# A nanobody against FlgB, swap by swap

The starting design is a nanobody (VHH) that sets all three binding loops against a largely helical surface of the flagellar basal body rod protein FlgB, from the Cyanobacteriota/Melainabacteria group.

Target: MPNYTPVELFDGSFDKLEKAMAIVTKRQEIISNNIANANTPGFKPLEFNEELMKAVERVDRSKVVLEDEMAALTENSVKYSSYVKLLSSRISILKTIASQGKR

Starting design: EVQVVESGGGLVQPGGSLRLSCAASGFSSIFGPNLIGWYRQAPGNQHERVALIRESGWALYPDSVKGRFTISRDNAKNTGYLQMNSLKSEDTAVYYCAARDPLYSGMKYWGQGTQVTVSS

This is the structural model for those sequences.
Amino acid sequence: MPNYTPVELFDGSFDKLEKAMAIVTKRQEIISNNIANANTPGFKPLEFNEELMKAVERVDRSKVVLEDEMAALTENSVKYSSYVKLLSSRISILKTIASQGKR
Amino acid sequence: EVQVVESGGGLVQPGGSLRLSCAASGFSSIFGPNLIGWYRQAPGNQHERVALIRESGWALYPDSVKGRFTISRDNAKNTGYLQMNSLKSEDTAVYYCAARDPLYSGMKYWGQGTQVTVSS
């Protein structure tokens, strides 16, 4: 894991990390839904549009490619876990700073 | 700034091989490219995805190149590679590398393209 200095806590990377977790969480739901509907007639696979913050139809395919959805699900889970660890580390640093100020 | 640069294109005879490289720079250590892909476009045709590789190394190919093309990546260098074997005249196209980080759903960053010409 990268080490952060106190200056790095306030440079906006915390906001990007929270956004990344939100996006990955939404993607997990969308990917799971695509997998669940892989054999549903007429179902068009979805993806997360981060500008609209909602699910939209994929433009790169008209059918679920199950193997790719499964790989994306695994990748997404690994990213979520990594971001949780990074966020927890950043929160622990903030708690240390806050407790030092209260003492 | 994020940049994607292809290299390795050229002229080759049918049955020959080429290896393309895709150097991705400017990605942060936290949000490196989680998806790298190769696309091609011949004159008068639509773009075709010829390979996709995830950070895990899992790859996807269309039937038109399966068994002949192999995509790989070096995550430490944020570099992707496309090994193209048993080349045919129909593989002639401009080849583009594309990449995205986890903050985007679609391919966000595109190279300028490298020409691959297969002719006898």

Numbering is sequential along each chain. The binder's CDR1 rests Phe31 between target helices, CDR2 faces an acidic stretch from target Glu67 to Glu75, and CDR3 hydrogen-bonds to target Arg27, Phe48 and Glu50.

All structures and outcomes here are computed predictions, not measurements. Each step makes one swap in the parent sequence, the best design so far.

## Contacts across the three loops

Q: Binder Trp58 lies against target Glu67, Asp68 and Ala71. After W58I, how well does the nanobody bind?

A: Far less well, by prediction. No reliable pose emerges; branched isoleucine may be a poor substitute for a flat ring.

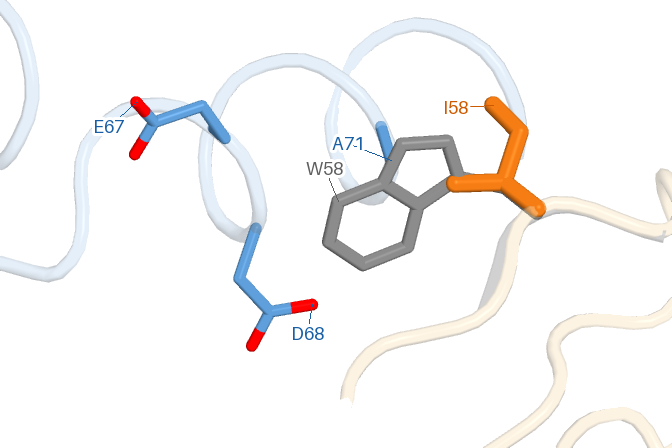
W58I laid onto the parent's pose beside target Glu67, Asp68 and Ala71, with the old side chain gray, the new orange and target residues blue. Each close-up shows one of several predicted models, with close polar atoms joined by dashes; the text counts only contacts that most of the models share.

Q: Binder Phe31 nestles among target Lys16, Leu17, Ala20 and Tyr83. Does F31Y improve on the parent sequence?

A: No, predicted binding declines sharply. The binder's placement becomes uncertain, perhaps because a hydroxyl is costly to bury in this mostly nonpolar patch.

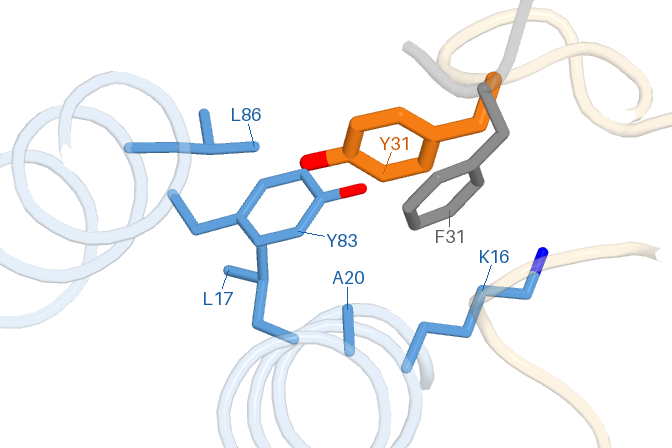
F31Y beside target Lys16, Leu17, Ala20 and Tyr83.

Q: Binder Ser105 hydrogen-bonds to target Glu50 and the Phe48 backbone. Is S105R a gain or a loss?

A: A large predicted loss, with no dependable pose. Arginine is probably too long to reproduce serine's close-range bonds.

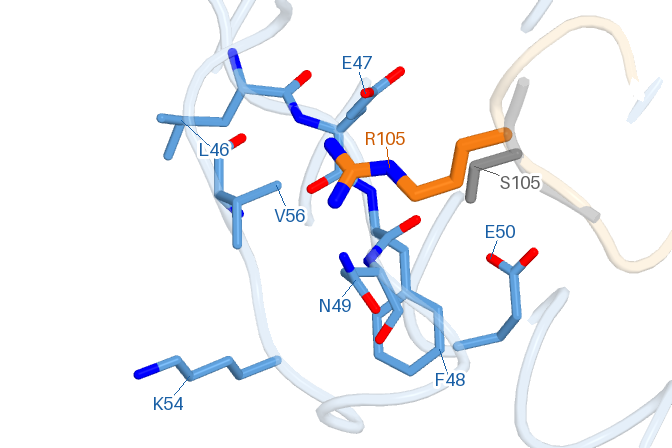
S105R laid onto the parent's pose near target Phe48 and Glu50.

Q: What happens when W58H shrinks the binder's ring against target Glu67, Asp68 and Ala71?

A: Computed binding goes up, and W58H joins the parent sequence. His58 keeps the Glu67 and Ala71 contacts. A smaller, more polar ring may suit this acidic surface while still lying flat.

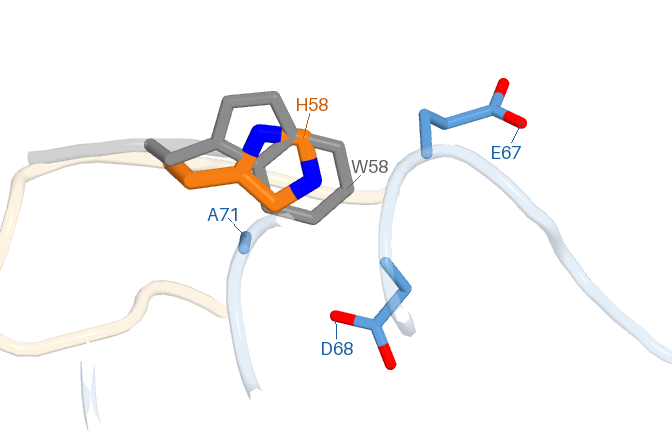
W58H beside target Glu67, Asp68 and Ala71.

## Target Asp68 and the binder's aromatic residues

Q: Binder Leu60 leans on target Asp68. Does L60K reduce binding?

A: Yes, greatly, in the prediction. Although lysine offers an opposite charge, no convincing complex forms, so leucine's packing may matter more.

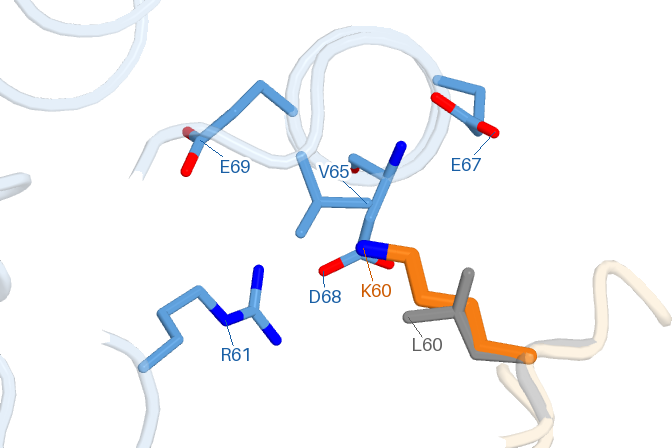
L60K laid onto the parent's pose near target Arg61, Val65 and Asp68.

Q: Binder Tyr104 touches target Glu50, and its backbone hydrogen-bonds to target Arg27. Would Y104W make binding weaker or stronger?

A: Weaker, as modelled. Trp104 keeps both interactions, so the contacts do not explain the drop.

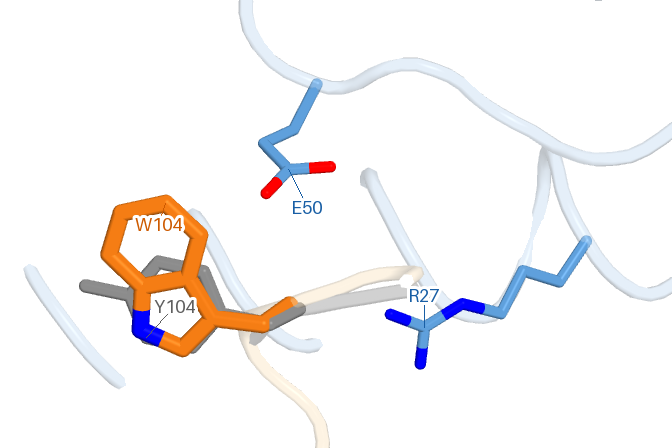
Y104W beside target Arg27 and Glu50.

Q: Binder Arg54 forms salt bridges with target Asp68 and Glu75 and lies across Ala71 and Ala72. How does binding fare after R54T?

A: It is predicted to be much poorer, and the pose is unresolved. Short, neutral threonine presumably cannot span the two acids.

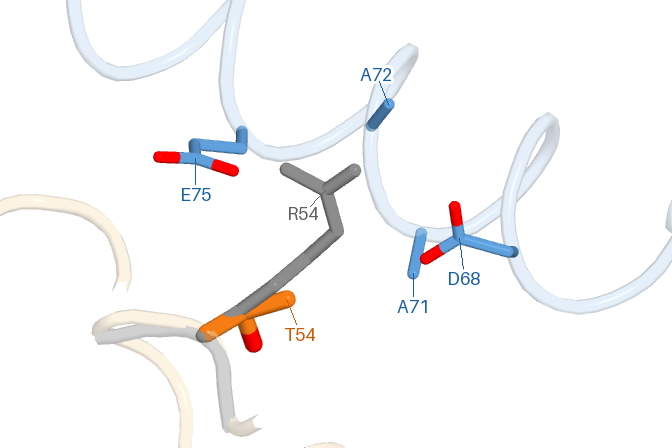
R54T laid onto the parent's pose beside target Asp68, Ala71, Ala72 and Glu75.

Q: F31W enlarges the binder's ring among target Lys16, Leu17, Ala20 and Tyr83. Does binding improve?

A: No, computed binding falls steeply. There is no trustworthy pose to inspect, but the double ring may be too bulky here.

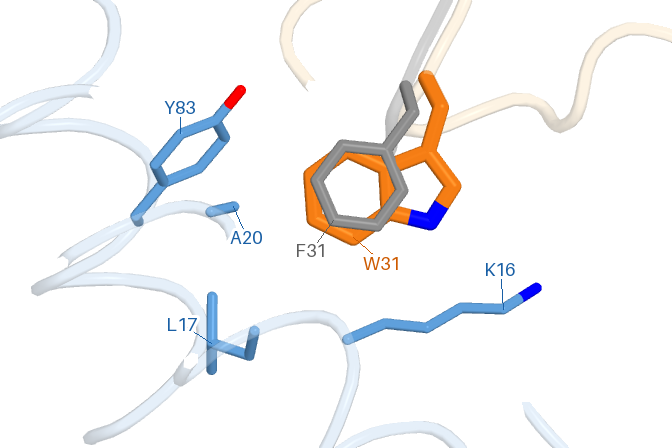
F31W beside target Lys16, Leu17, Ala20 and Tyr83.

Q: R54Y puts a ring in place of the binder's bridge between target Asp68 and Glu75. Is that a gain or a loss?

A: A heavy predicted loss, leaving the placement in doubt. Tyrosine, like threonine, is uncharged, which suggests that size cannot replace the salt bridges.

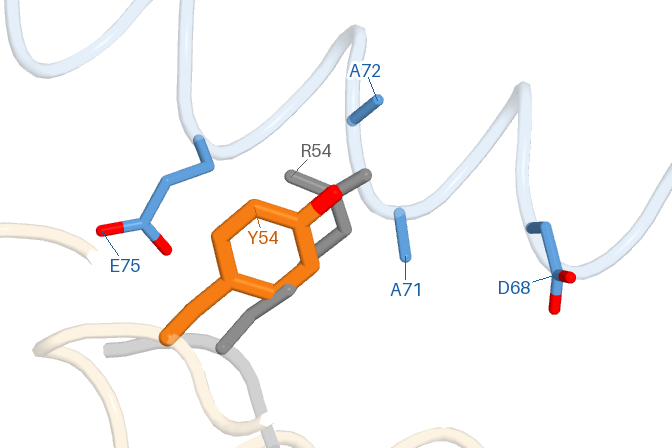
R54Y beside target Asp68, Ala71, Ala72 and Glu75.

## CDR3, and position 58 in CDR2

Q: What happens when Y104D replaces the binder's tyrosine beside target Arg27 and Glu50?

A: Expected binding goes far down, with no settled pose. Aspartate lacks the ring and probably repels Glu50.

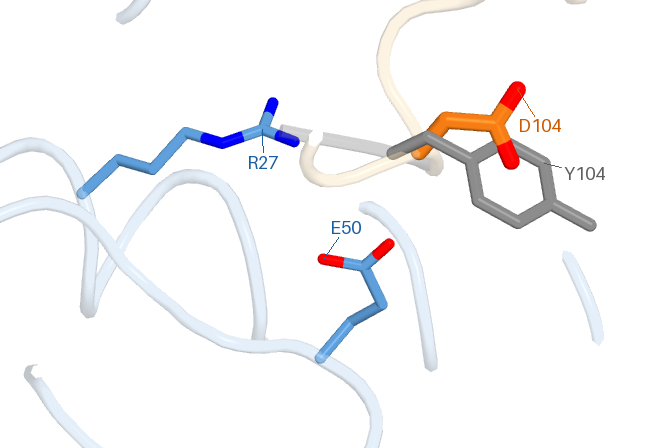
Y104D laid onto the parent's pose beside target Arg27 and Glu50.

Q: S105H replaces the binder serine bonded to target Phe48 and Glu50. Does it reduce binding?

A: Yes, it is predicted to. His105 touches target Glu47, Asn49 and Glu50 and keeps the bonds involving backbone. However, the side-chain bond to Glu50 disappears, as does binder Asn34's bond to target Glu75. The added packing apparently does not compensate.

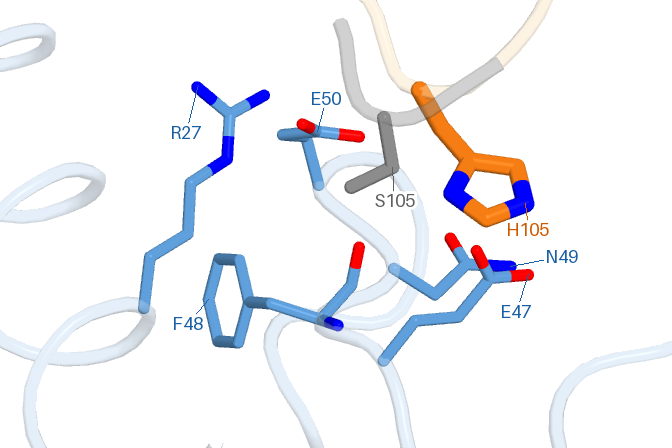
S105H beside target Glu47, Phe48, Asn49 and Glu50.

Q: Binder His58 rests on target Glu67 and Ala71. Would H58R make binding weaker or stronger?

A: Much weaker, by prediction, and without a reliable pose. Despite the nearby acids, positive charge seems no substitute for a ring.

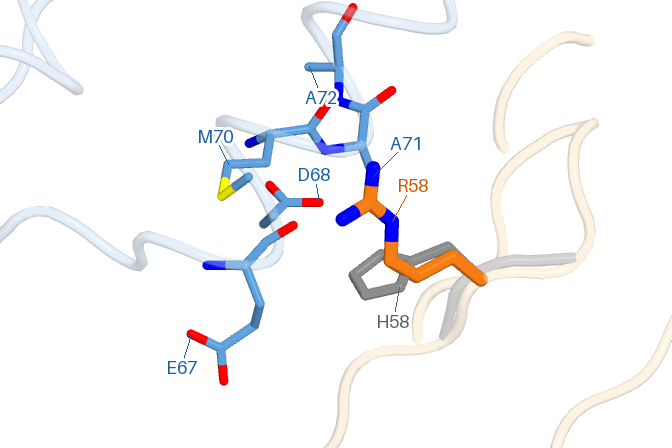
H58R laid onto the parent's pose near target Glu67, Asp68 and Ala71.

Q: Binder Pro102 hydrogen-bonds through its backbone to target Arg27. After P102V, how well does the nanobody bind?

A: Far better, as computed, and P102V joins the parent sequence. Val102 keeps that bond and adds packing against target Tyr83. Binder Ser105 gains a hydrogen bond to Arg27, and binder Arg49 and His58 settle against target Asp60 and Asp68, respectively, while binder Arg54 leaves target Ala71. Releasing proline's backbone constraint may let the whole interface seat better.

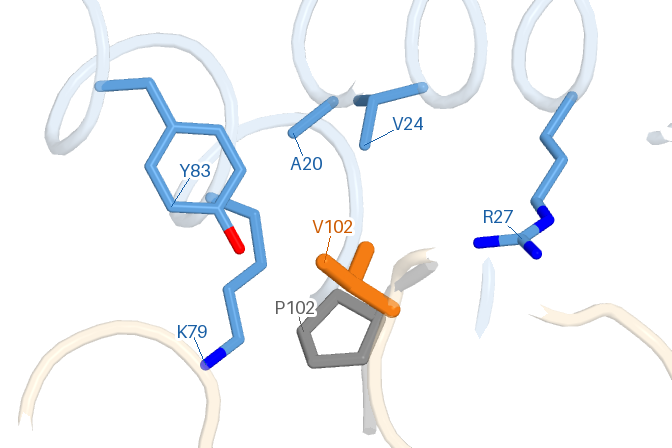
P102V near target Val24, Arg27 and Tyr83.

Q: Binder Leu103 contacts target Lys19 and Ala20. Does L103V improve on the parent sequence?

A: No, modelled binding declines. Val103 touches target Lys16, Ala20 and Ile23, and binder Asp101 gains a salt bridge to Lys16, but binder Ser105 loses its bond to target Arg27. The shorter side chain may shift the loop unfavorably.

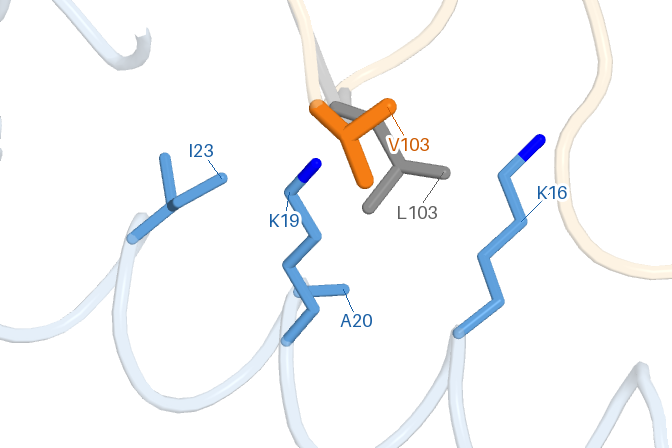
L103V beside target Lys16, Lys19, Ala20 and Ile23.

Q: Y104H puts a smaller ring where the binder's tyrosine meets target Arg27 and Glu50. Is it a gain or a loss?

A: The prediction is a wash, so Tyr104 stays. His104 keeps both interactions, and binder Leu103 also reaches target Lys16. Either single ring seems adequate.

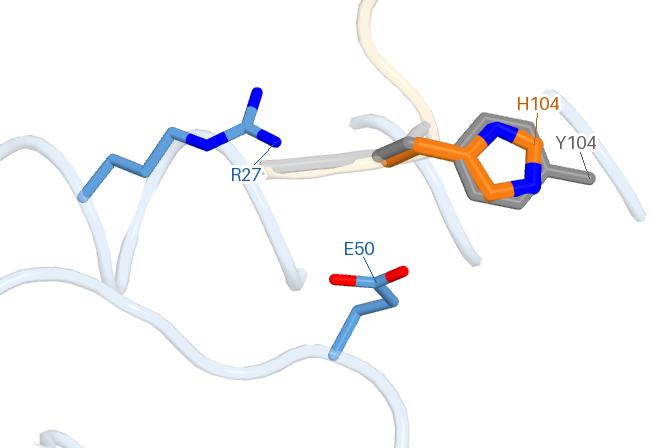
Y104H beside target Arg27 and Glu50.

## CDR2 and CDR1 against the helices

Q: Binder His58 now lies on target Glu67, Asp68 and Ala71. What happens with H58S?

A: Predicted binding drops a long way. Ser58 makes no consistent target contact, and binder Arg49 loses its packing against target Asp60. Serine is probably too small to brace the loop against the helix.

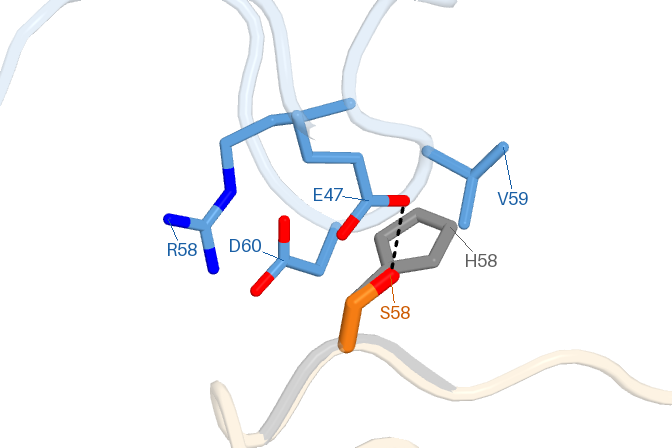
H58S, with the parent laid onto the variant's pose, near target Glu47, Arg58, Val59 and Asp60.

Q: Binder Phe31 still contacts target Lys16, Leu17, Ala20 and Tyr83. With W58H/P102V in place, does F31Y reduce binding?

A: Yes, computed binding falls. Tyr31 keeps only Lys16 and Ala20. Binder Ile30 picks up Leu17 and a backbone bond to Tyr83, and binder Ser105 reaches target Glu47. However, binder Arg49, Val102 and Leu103 lose packing against target Asp60, Tyr83 and Ala20, respectively. The hydroxyl appears to displace the ring and disturb its neighbors.

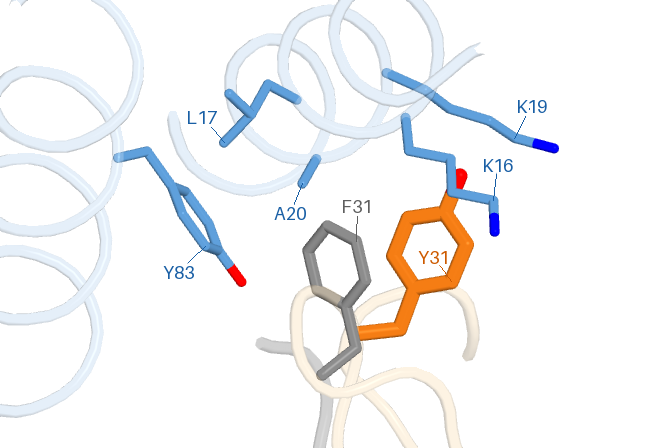
F31Y near target Lys16, Leu17, Ala20 and Tyr83.

## The whole interface

The best design overall carries W58H/P102V. Its predicted binding is far better than the starting design's, and its interface is modelled with moderate confidence.

Final design: EVQVVESGGGLVQPGGSLRLSCAASGFSSIFGPNLIGWYRQAPGNQHERVALIRESGHALYPDSVKGRFTISRDNAKNTGYLQMNSLKSEDTAVYYCAARDVLYSGMKYWGQGTQVTVSS

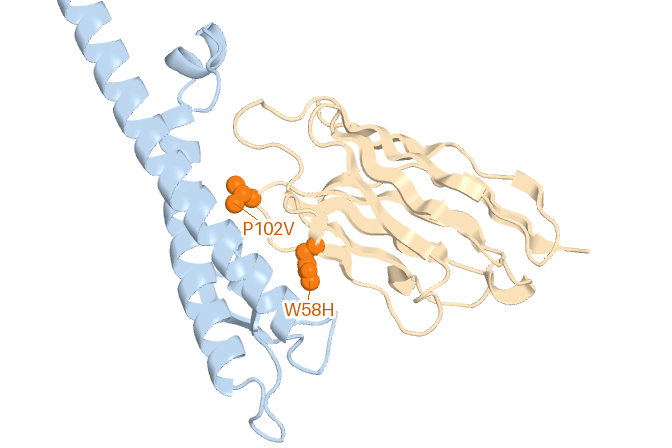
The final complex, with the target pale blue, the binder pale orange and the W58H/P102V side chains as orange spheres.

Along the target's acidic helix, the predictions favor binder Arg54 bridging target Asp68 and Glu75, a compact histidine ring at binder position 58, and leucine over lysine at 60. Around target Ala20 and Tyr83, they favor nonpolar side chains that fit closely: binder Phe31, Val102 and Leu103. Beside target Arg27 and Glu50, they favor tyrosine or histidine at binder position 104 and a small, hydrogen-bonding serine at 105.

On the binder, the predictions argue against a hydroxyl or larger ring at 31, losing the charge at 54 or the ring at 58, shortening 103, tryptophan or aspartate at 104, and bulk at 105. They also discourage adding positive charge at 58, 60 or 105 merely because a target acid lies nearby.